Picture a methionine on a helix, its greasy side chain flanked by a glutamate one turn before it and another one turn after. It belongs to our target, a DUF4296 domain-containing protein from Lewinellaceae, and the sequence here may be just one domain of that protein.

The target reads: MHPKIFILILFGAVLTAGCGEKQEKLLIDEDKLVNILAEVHMAEGEMETVNMSDRDTLGKSLYQLIMTHYGVRREDFDQTMIILREDPDRLERVYEKVLDKLSKIQAQYPDKN

Our starting binder, a nanobody, reads: QVQLVESGGGLVQAEGSLRLSCLVSGDDIRLSILGWYRQAPGKQREFVARIDDSDNTFYADSVRGRFTISKDNSKKTLYLQMGSLQPEDTAVYYCRLLPSLGYWGQGTQVTVSS

Here is the predicted structure of the unmutated complex.
Amino acid sequence: MHPKIFILILFGAVLTAGCGEKQEKLLIDEDKLVNILAEVHMAEGEMETVNMSDRDTLGKSLYQLIMTHYGVRREDFDQTMIILREDPDRLERVYEKVLDKLSKIQAQYPDKN
Amino acid sequence: QVQLVESGGGLVQAEGSLRLSCLVSGDDIRLSILGWYRQAPGKQREFVARIDDSDNTFYADSVRGRFTISKDNSKKTLYLQMGSLQPEDTAVYYCRLLPSLGYWGQGTQVTVSS
Repeated sequence: MHPKIFILILFGAVLTAGCGEKQEKLLIDEDKLVNILAEVHMAEGEMETVNMSDRDTLGKSLYQLIMTHYGVRREDFDQTMIILREDPDRLERVYEKVLDKLSKIQAQYPDKN
Repeated sequence: QVQLVESGGGLVQAEGSLRLSCLVSGDDIRLSILGWYRQAPGKQREFVARIDDSDNTFYADSVRGRFTISKDNSKKTLYLQMGSLQPEDTAVYYCRLLPSLGYWGQGTQVTVSS
């Protein structure tokens, strides 16, 4: 009764199984997220330059300023990171883009370290 | 696109004073954290001073009490008033802006002679 449907289902399953849609939608666009994470990494480096007693205050200020600059809510950023932690391959690809961006920034500003 | 231009460096005698300026173009510095860093020959770039968007100031221990960071939002300019200068303050001084992906200026040379 449905032999073409069975063939299309099996053929479609074989061809589309490798392209499966396992990616959960992020609350923040990935290109924007890469920029935010690069800023967060640089902000964490800034916090290492101050006394430990000032790090909480500076850290809160830097994170809020980054969220405001990119127009995102802190809650949406936190939820986005939770989603990424559940998808290790995607998290790795995002981090590769972040590290690449940070390397390019450092190459523009010759820091001898 | 943001650009940072440092000025005010030069040669000064020990115990002397200099005022560094950093002109920021292409962005509104009211939503930024601005800072000064320095790099002496053969050393790592090190933090000197920082001022945030609420005008809170932070200083490295080696300059606290001798240097004063300030800014003028209407002139888009960051300042570093350096007093009681010593030979170990000799370095190239850089300004930095965050969060716009950590822009740096090109630097201005400060040389303190004994």

Residues are numbered sequentially along each chain, without an antibody numbering scheme. Every structure and effect you will meet comes from computer prediction, not from measurement. Each variant is built on the best design so far, which I call the template, and compared with it. The starting nanobody has no reliably modelled position on the target.

P99S likely makes the binder a looser one than the template. Serine frees the backbone of CDR3, the third binding loop, but neither version docks convincingly, so there are no contacts to explain the drop.

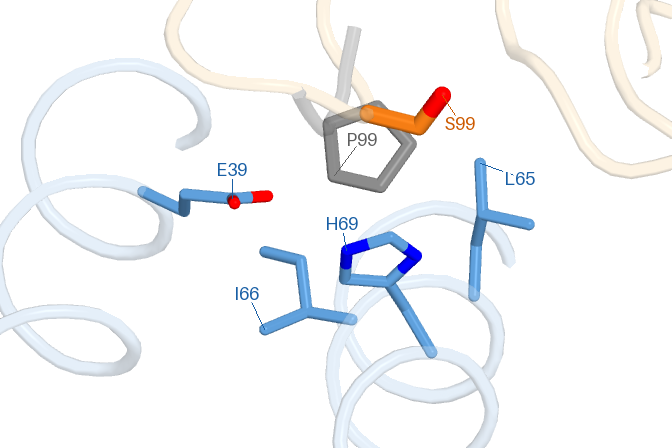
P99S near the target's Glu39 and His69; in close-ups the old side chain is gray, the new one orange and target residues blue. The close-ups each come from a single predicted structure, whose polar contacts are dashed; some don't hold up in repeat predictions, and the text doesn't count them.

Computationally, the binder carrying D53G/L101V binds less well than the template. CDR2 loses a charge and CDR3 gets a shorter hydrophobic side chain. The placement stays uncertain, and we keep the starting sequence.

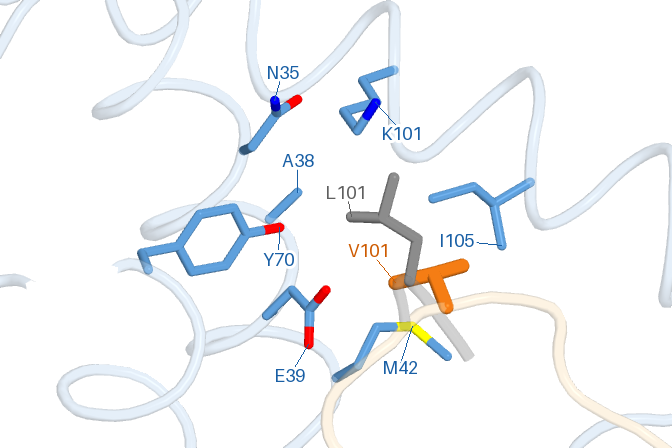
L101V near the target's Asn35, Ala38 and Ile105.

Once S100D is in the sequence, predicted affinity is much higher, and we have a new template. A defined complex appears, with the backbone of the binder's Asp100, in CDR3, hydrogen-bonded to the target's Glu39. A backbone bond does not tell us why aspartate helps; perhaps it favors a suitable loop shape. In this complex the binder's Arg96 and Arg50 pair with the target's Glu39 and Glu46, the glutamates flanking our methionine, Met42.

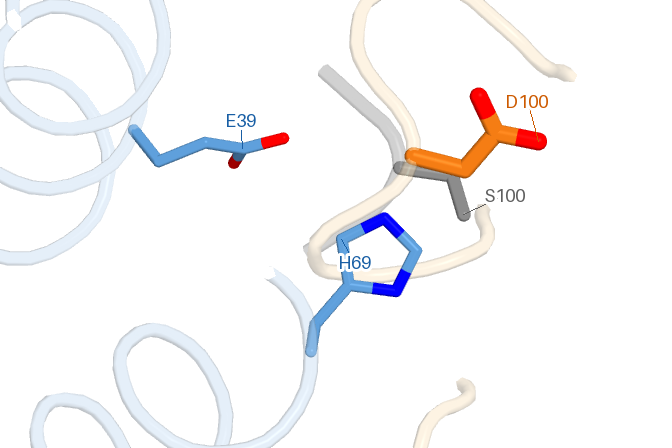
S100D beside the target's Glu39 and His69.

For S54F, the predicted consequence is a loss in binding. Neither side chain at this CDR2 position holds a steady contact, yet the binder shifts. Its Arg50 trades the salt bridge with the target's Glu46 for a hydrogen bond to Ser61, and its Arg96 leaves the target's Met42. The effect seems indirect.

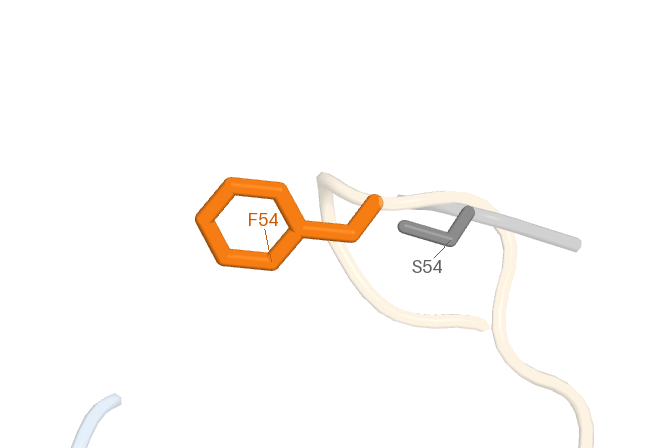
S54F, with no target residue close enough to draw.

F58V/Y103D likely makes a far looser binder. The binder's Phe58, in CDR2, had rested on the target's Thr57 and Leu58, while its Tyr103 only grazed the target's Tyr109. Now no dependable complex forms. Valine may be too small to cover that patch, though the new charge in CDR3 could also be responsible.

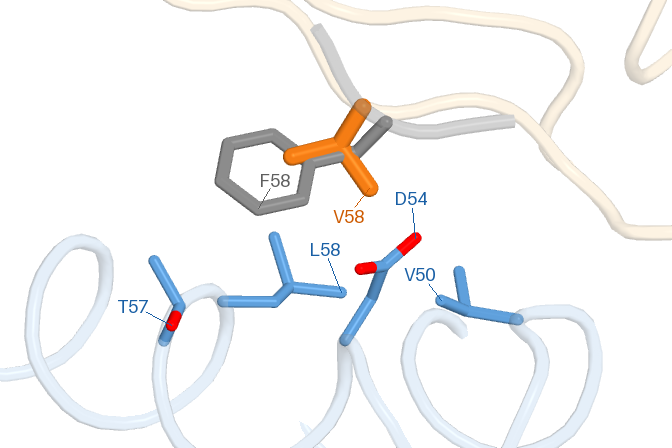
F58V by the target's Thr57 and Leu58.

In the computation, R50L/R96V compares very unfavorably with the template. Both binder arginines go, and with them the salt bridges to the target's Glu46 and Glu39 and the packing on its Leu62 and Met42. The docking becomes unreliable, plausibly because hydrophobic side chains offer those acids no partner.

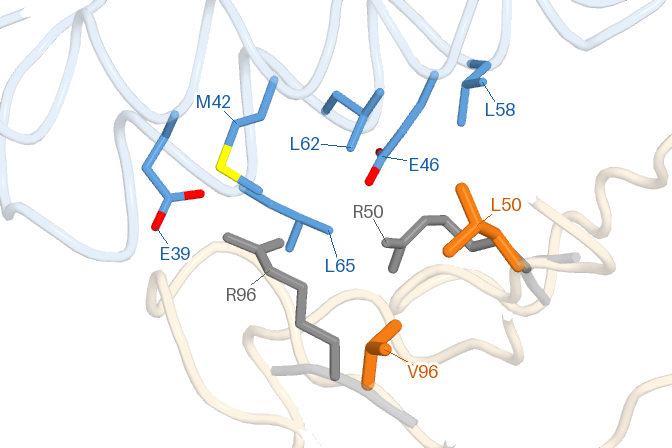
R50L/R96V facing the target's Glu39, Met42 and Glu46.

With R96L/P99N in place, expected affinity is lower. The binder's Leu96 cannot form the salt bridge and hardly reaches the target's Met42. Its Asn99 keeps proline's contact with the target's His69 and makes a backbone hydrogen bond to Glu39, but gives up Ile66. The new contacts apparently do not cover the losses.

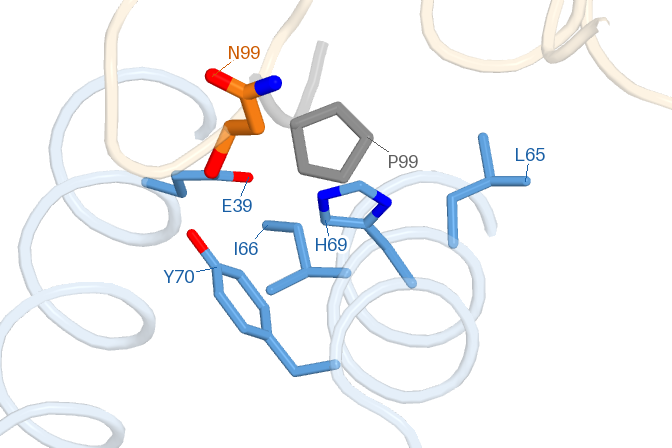
P99N near the target's Glu39, Ile66 and His69.

S54F/L101D brings a predicted gain and becomes the template. The binder's Phe54 still has no steady partner. Its Leu101 had lain against the target's Asn35, Ala38, Glu39, Lys101 and Ile105, whereas the aspartate merely brushes Gln108. Elsewhere the binder's Ser32, Leu34 and Arg45 pick up the target's His69, Leu65 and Gln108, while its Arg50 loses the salt bridge. Since S54F alone was unfavorable, the comparison points to L101D, which may let the binder settle differently.

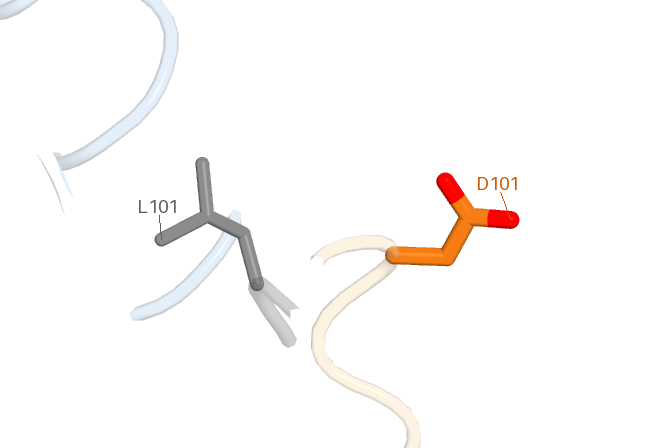
L101D, with the old binder laid onto the new pose and no target residue close enough to draw.

P99S/G102A likely makes the binder tighter, and we carry both replacements forward. The binder's Pro99 had touched the target's His69, and its Gly102 had skimmed Ile105 and Gln108; neither new residue makes a steady contact. Their CDR3 neighbors do, with Leu98 reaching the target's Tyr70 and Tyr103 its Lys101, which suggests a rearranged loop. P99S was unfavorable in the starting sequence, so either the background or the alanine matters.

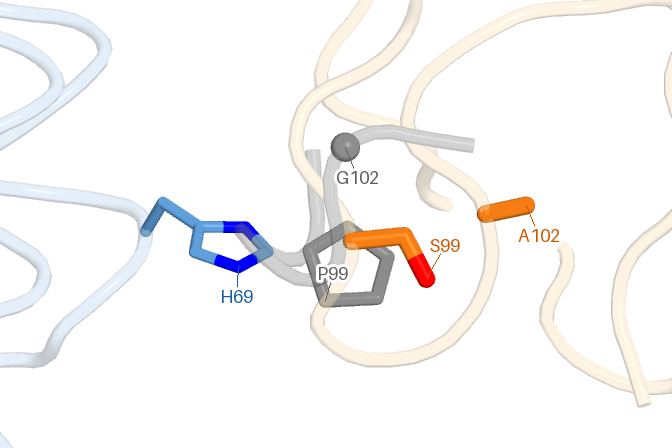
P99S/G102A near the target's His69, with the old binder laid onto the new pose.

Computationally, the binder carrying I33L/F58W binds better than the template, and takes its place. In CDR1, Ile33 barely met the target's Leu65, while leucine packs on both Leu65 and His69. The binder's Trp58 keeps phenylalanine's contacts with the target's Thr57, Leu58 and Ser61, adds Asp54, and hydrogen-bonds to Thr57. A broad ring with a donor group seems suited to this partly polar patch, though the two replacements share the credit. The binder's Arg50 also regains its salt bridge.

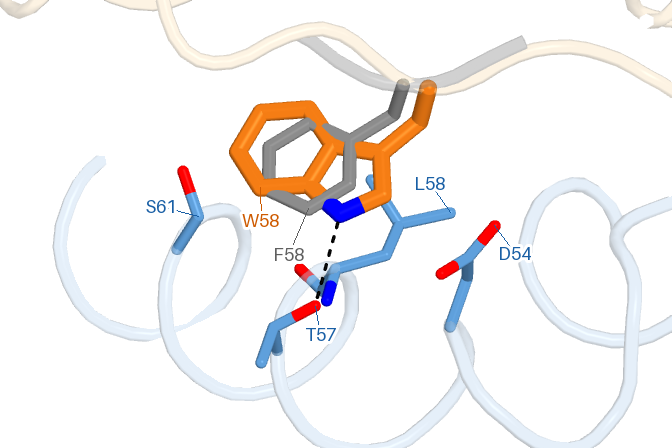
F58W against the target's Asp54, Thr57, Leu58 and Ser61.

Once S32E/D52W is in, predicted affinity falls sharply. Both binder positions had only marginal contacts. Now Glu32 hydrogen-bonds to the target's His69, and Trp52 lies on its Leu58, Leu62 and Leu65 and bonds to Ser61. That sounds attractive, but the binder shifts and its Trp58 loses the target's Thr57. The added bulk may displace a better arrangement.

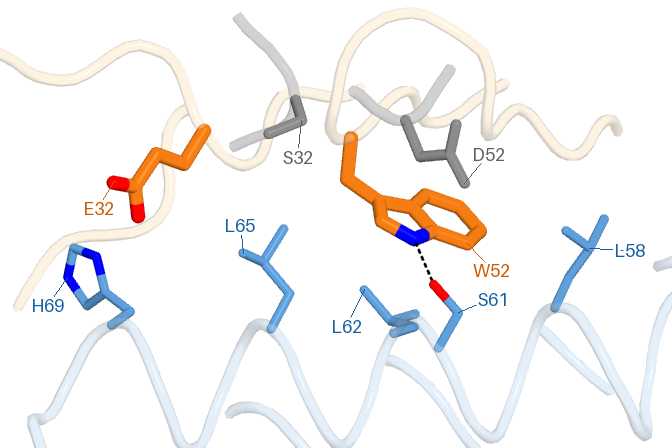
S32E/D52W near the target's Leu58, Ser61, Leu62, Leu65 and His69.

For L98R, the modelled consequence is a large loss. The binder's Leu98 had nestled against the target's Glu39 and His69, and with arginine there is no trustworthy docking. Despite the nearby acid, this spot probably needs a compact, uncharged side chain.

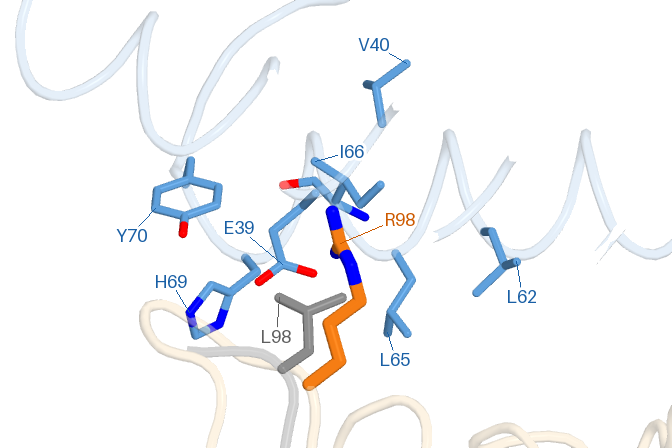
L98R laid onto the earlier design's pose, near the target's Glu39, His69 and Tyr70.

W58F/D100V likely loosens the binder. Phenylalanine keeps only the target's Thr57 and Leu58, without the hydrogen bond. In this template the binder's Asp100 bonds to the target's Asn35 and Tyr70, and through a backbone bond to Lys101; valine just leans on the first two. Both replacements give up hydrogen bonds, and either could account for the decline.

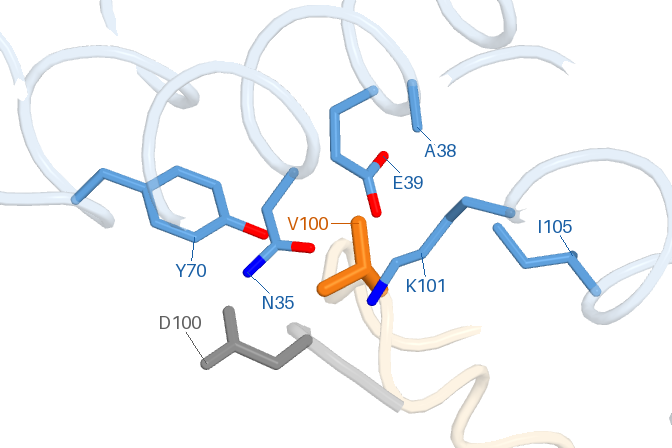
D100V among the target's Asn35, Tyr70 and Lys101.

By computation, Y59N/S99Y binds less favorably than the template. The binder's position 59, in CDR2, stays at the fringe, by the target's Val50. Its Tyr99 packs on the target's His69, which serine scarcely touched, but Asp100 next door loses its bond to the target's Asn35. The ring may disturb the loop.

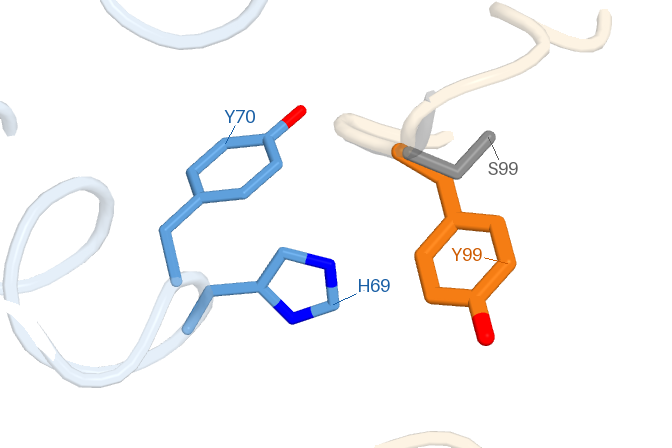
S99Y beside the target's His69 and Tyr70.

With R50K/D100Y, expected affinity is far lower. The binder's Lys50 still pairs with the target's Glu46, but exchanges Leu62 for Thr49, Val50 and Leu58. Its Tyr100 abandons aspartate's hydrogen bonds to lie on the target's Glu39, His69 and Tyr70, bonding to His69. The binder sits differently altogether, so keeping that salt bridge is evidently not enough.

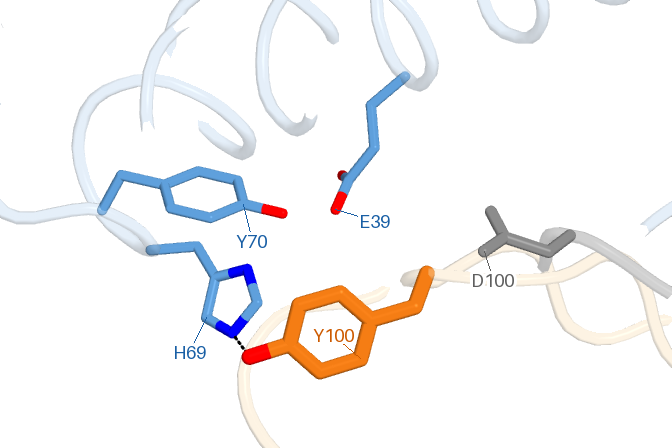
D100Y near the target's Glu39, His69 and Tyr70, with the old binder laid onto the new pose.

R50S/D52K carries a heavy predicted cost, and leaves no credible complex. Serine is too short to take over from the binder's Arg50 at the target's Glu46 and Leu62. Lysine reverses the charge at a position that only grazed the target's Ser61. We cannot separate the two effects.

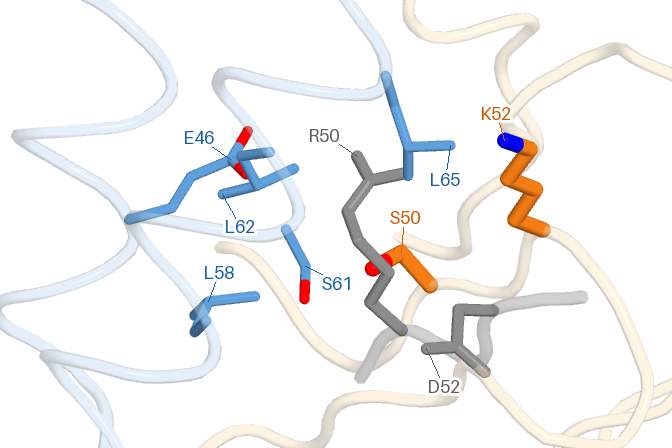
R50S/D52K facing the target's Glu46, Ser61 and Leu62.

R96H/D100R likely makes a much looser binder. Histidine, shorter and mostly neutral, loses the bridge to the target's Glu39 and barely meets Met42. The binder's Arg100 keeps none of aspartate's hydrogen bonds and only brushes the target's Tyr70; its charge may also be unwelcome near the target's Lys101.

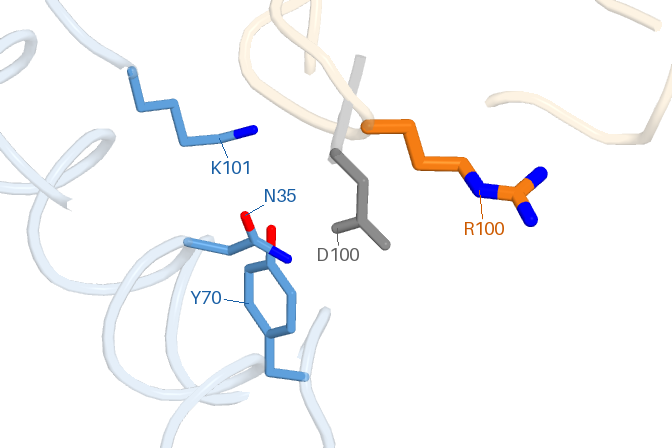
D100R near the target's Asn35, Tyr70 and Lys101.

Computationally, the binder carrying D52M/Y103H fares far worse than the template. Its position 103 has no steady contact before or after. Its Met52 meets the target's Tyr95, where aspartate had skimmed Ser61, as the binder shifts and its Tyr37 comes off the target's Met42. The methionine may favor a competing placement.

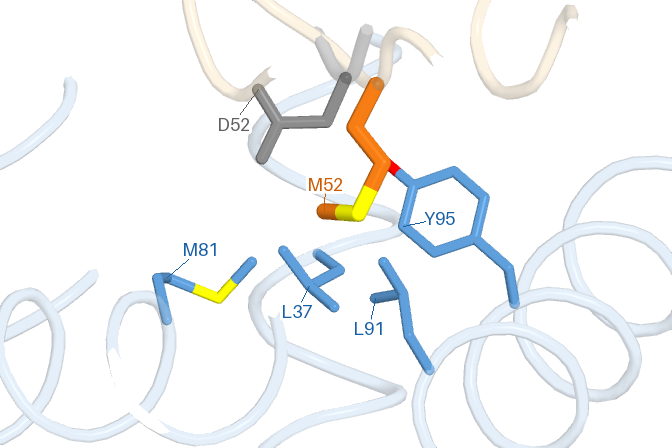
D52M near the target's Leu91 and Tyr95, with the old binder laid onto the new pose.

The best design overall combines I33L/S54F/F58W/P99S/S100D/L101D/G102A. It is predicted to bind far better than the start, through a confidently modelled interface.

Its sequence is: QVQLVESGGGLVQAEGSLRLSCLVSGDDIRLSLLGWYRQAPGKQREFVARIDDFDNTWYADSVRGRFTISKDNSKKTLYLQMGSLQPEDTAVYYCRLLSDDAYWGQGTQVTVSS

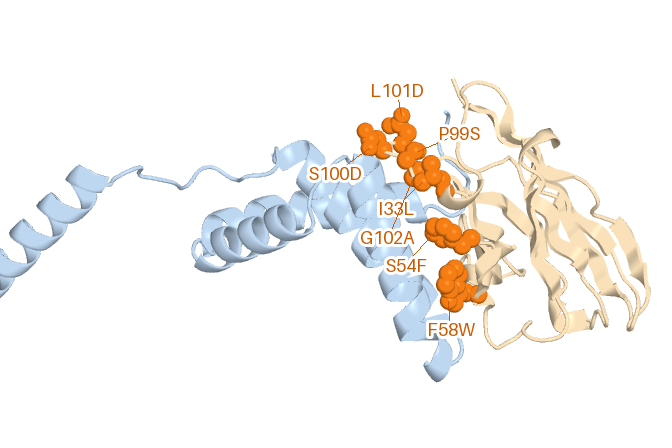
The final complex, with the target pale blue, the binder pale orange and side chains that differ from the start as orange spheres.

So what does this target want? The predictions favor long, positive side chains for its two glutamates: the binder's Arg96 at Glu39 and Arg50 at Glu46, with Arg96 and the framework's Tyr37 covering Met42. They favor a small hydrogen-bond acceptor, aspartate, at binder position 100, for the target's Asn35 and Tyr70. They favor leucines at binder positions 33 and 98, around the target's His69, and tryptophan at 58, against its Thr57 and Leu58. The framework completes the interface, with Phe47 on the target's Glu46, Thr49 and Val50, and Arg45 and Trp104 bonding to the target's backbone.

The predictions argue against arginine at binder position 98 and, less directly because these replacements came in pairs, against removing either bridging arginine, enlarging position 52, or trading Asp100 for something hydrophobic or positive. An extra contact seems worthwhile only when the rest of the interface can accommodate it.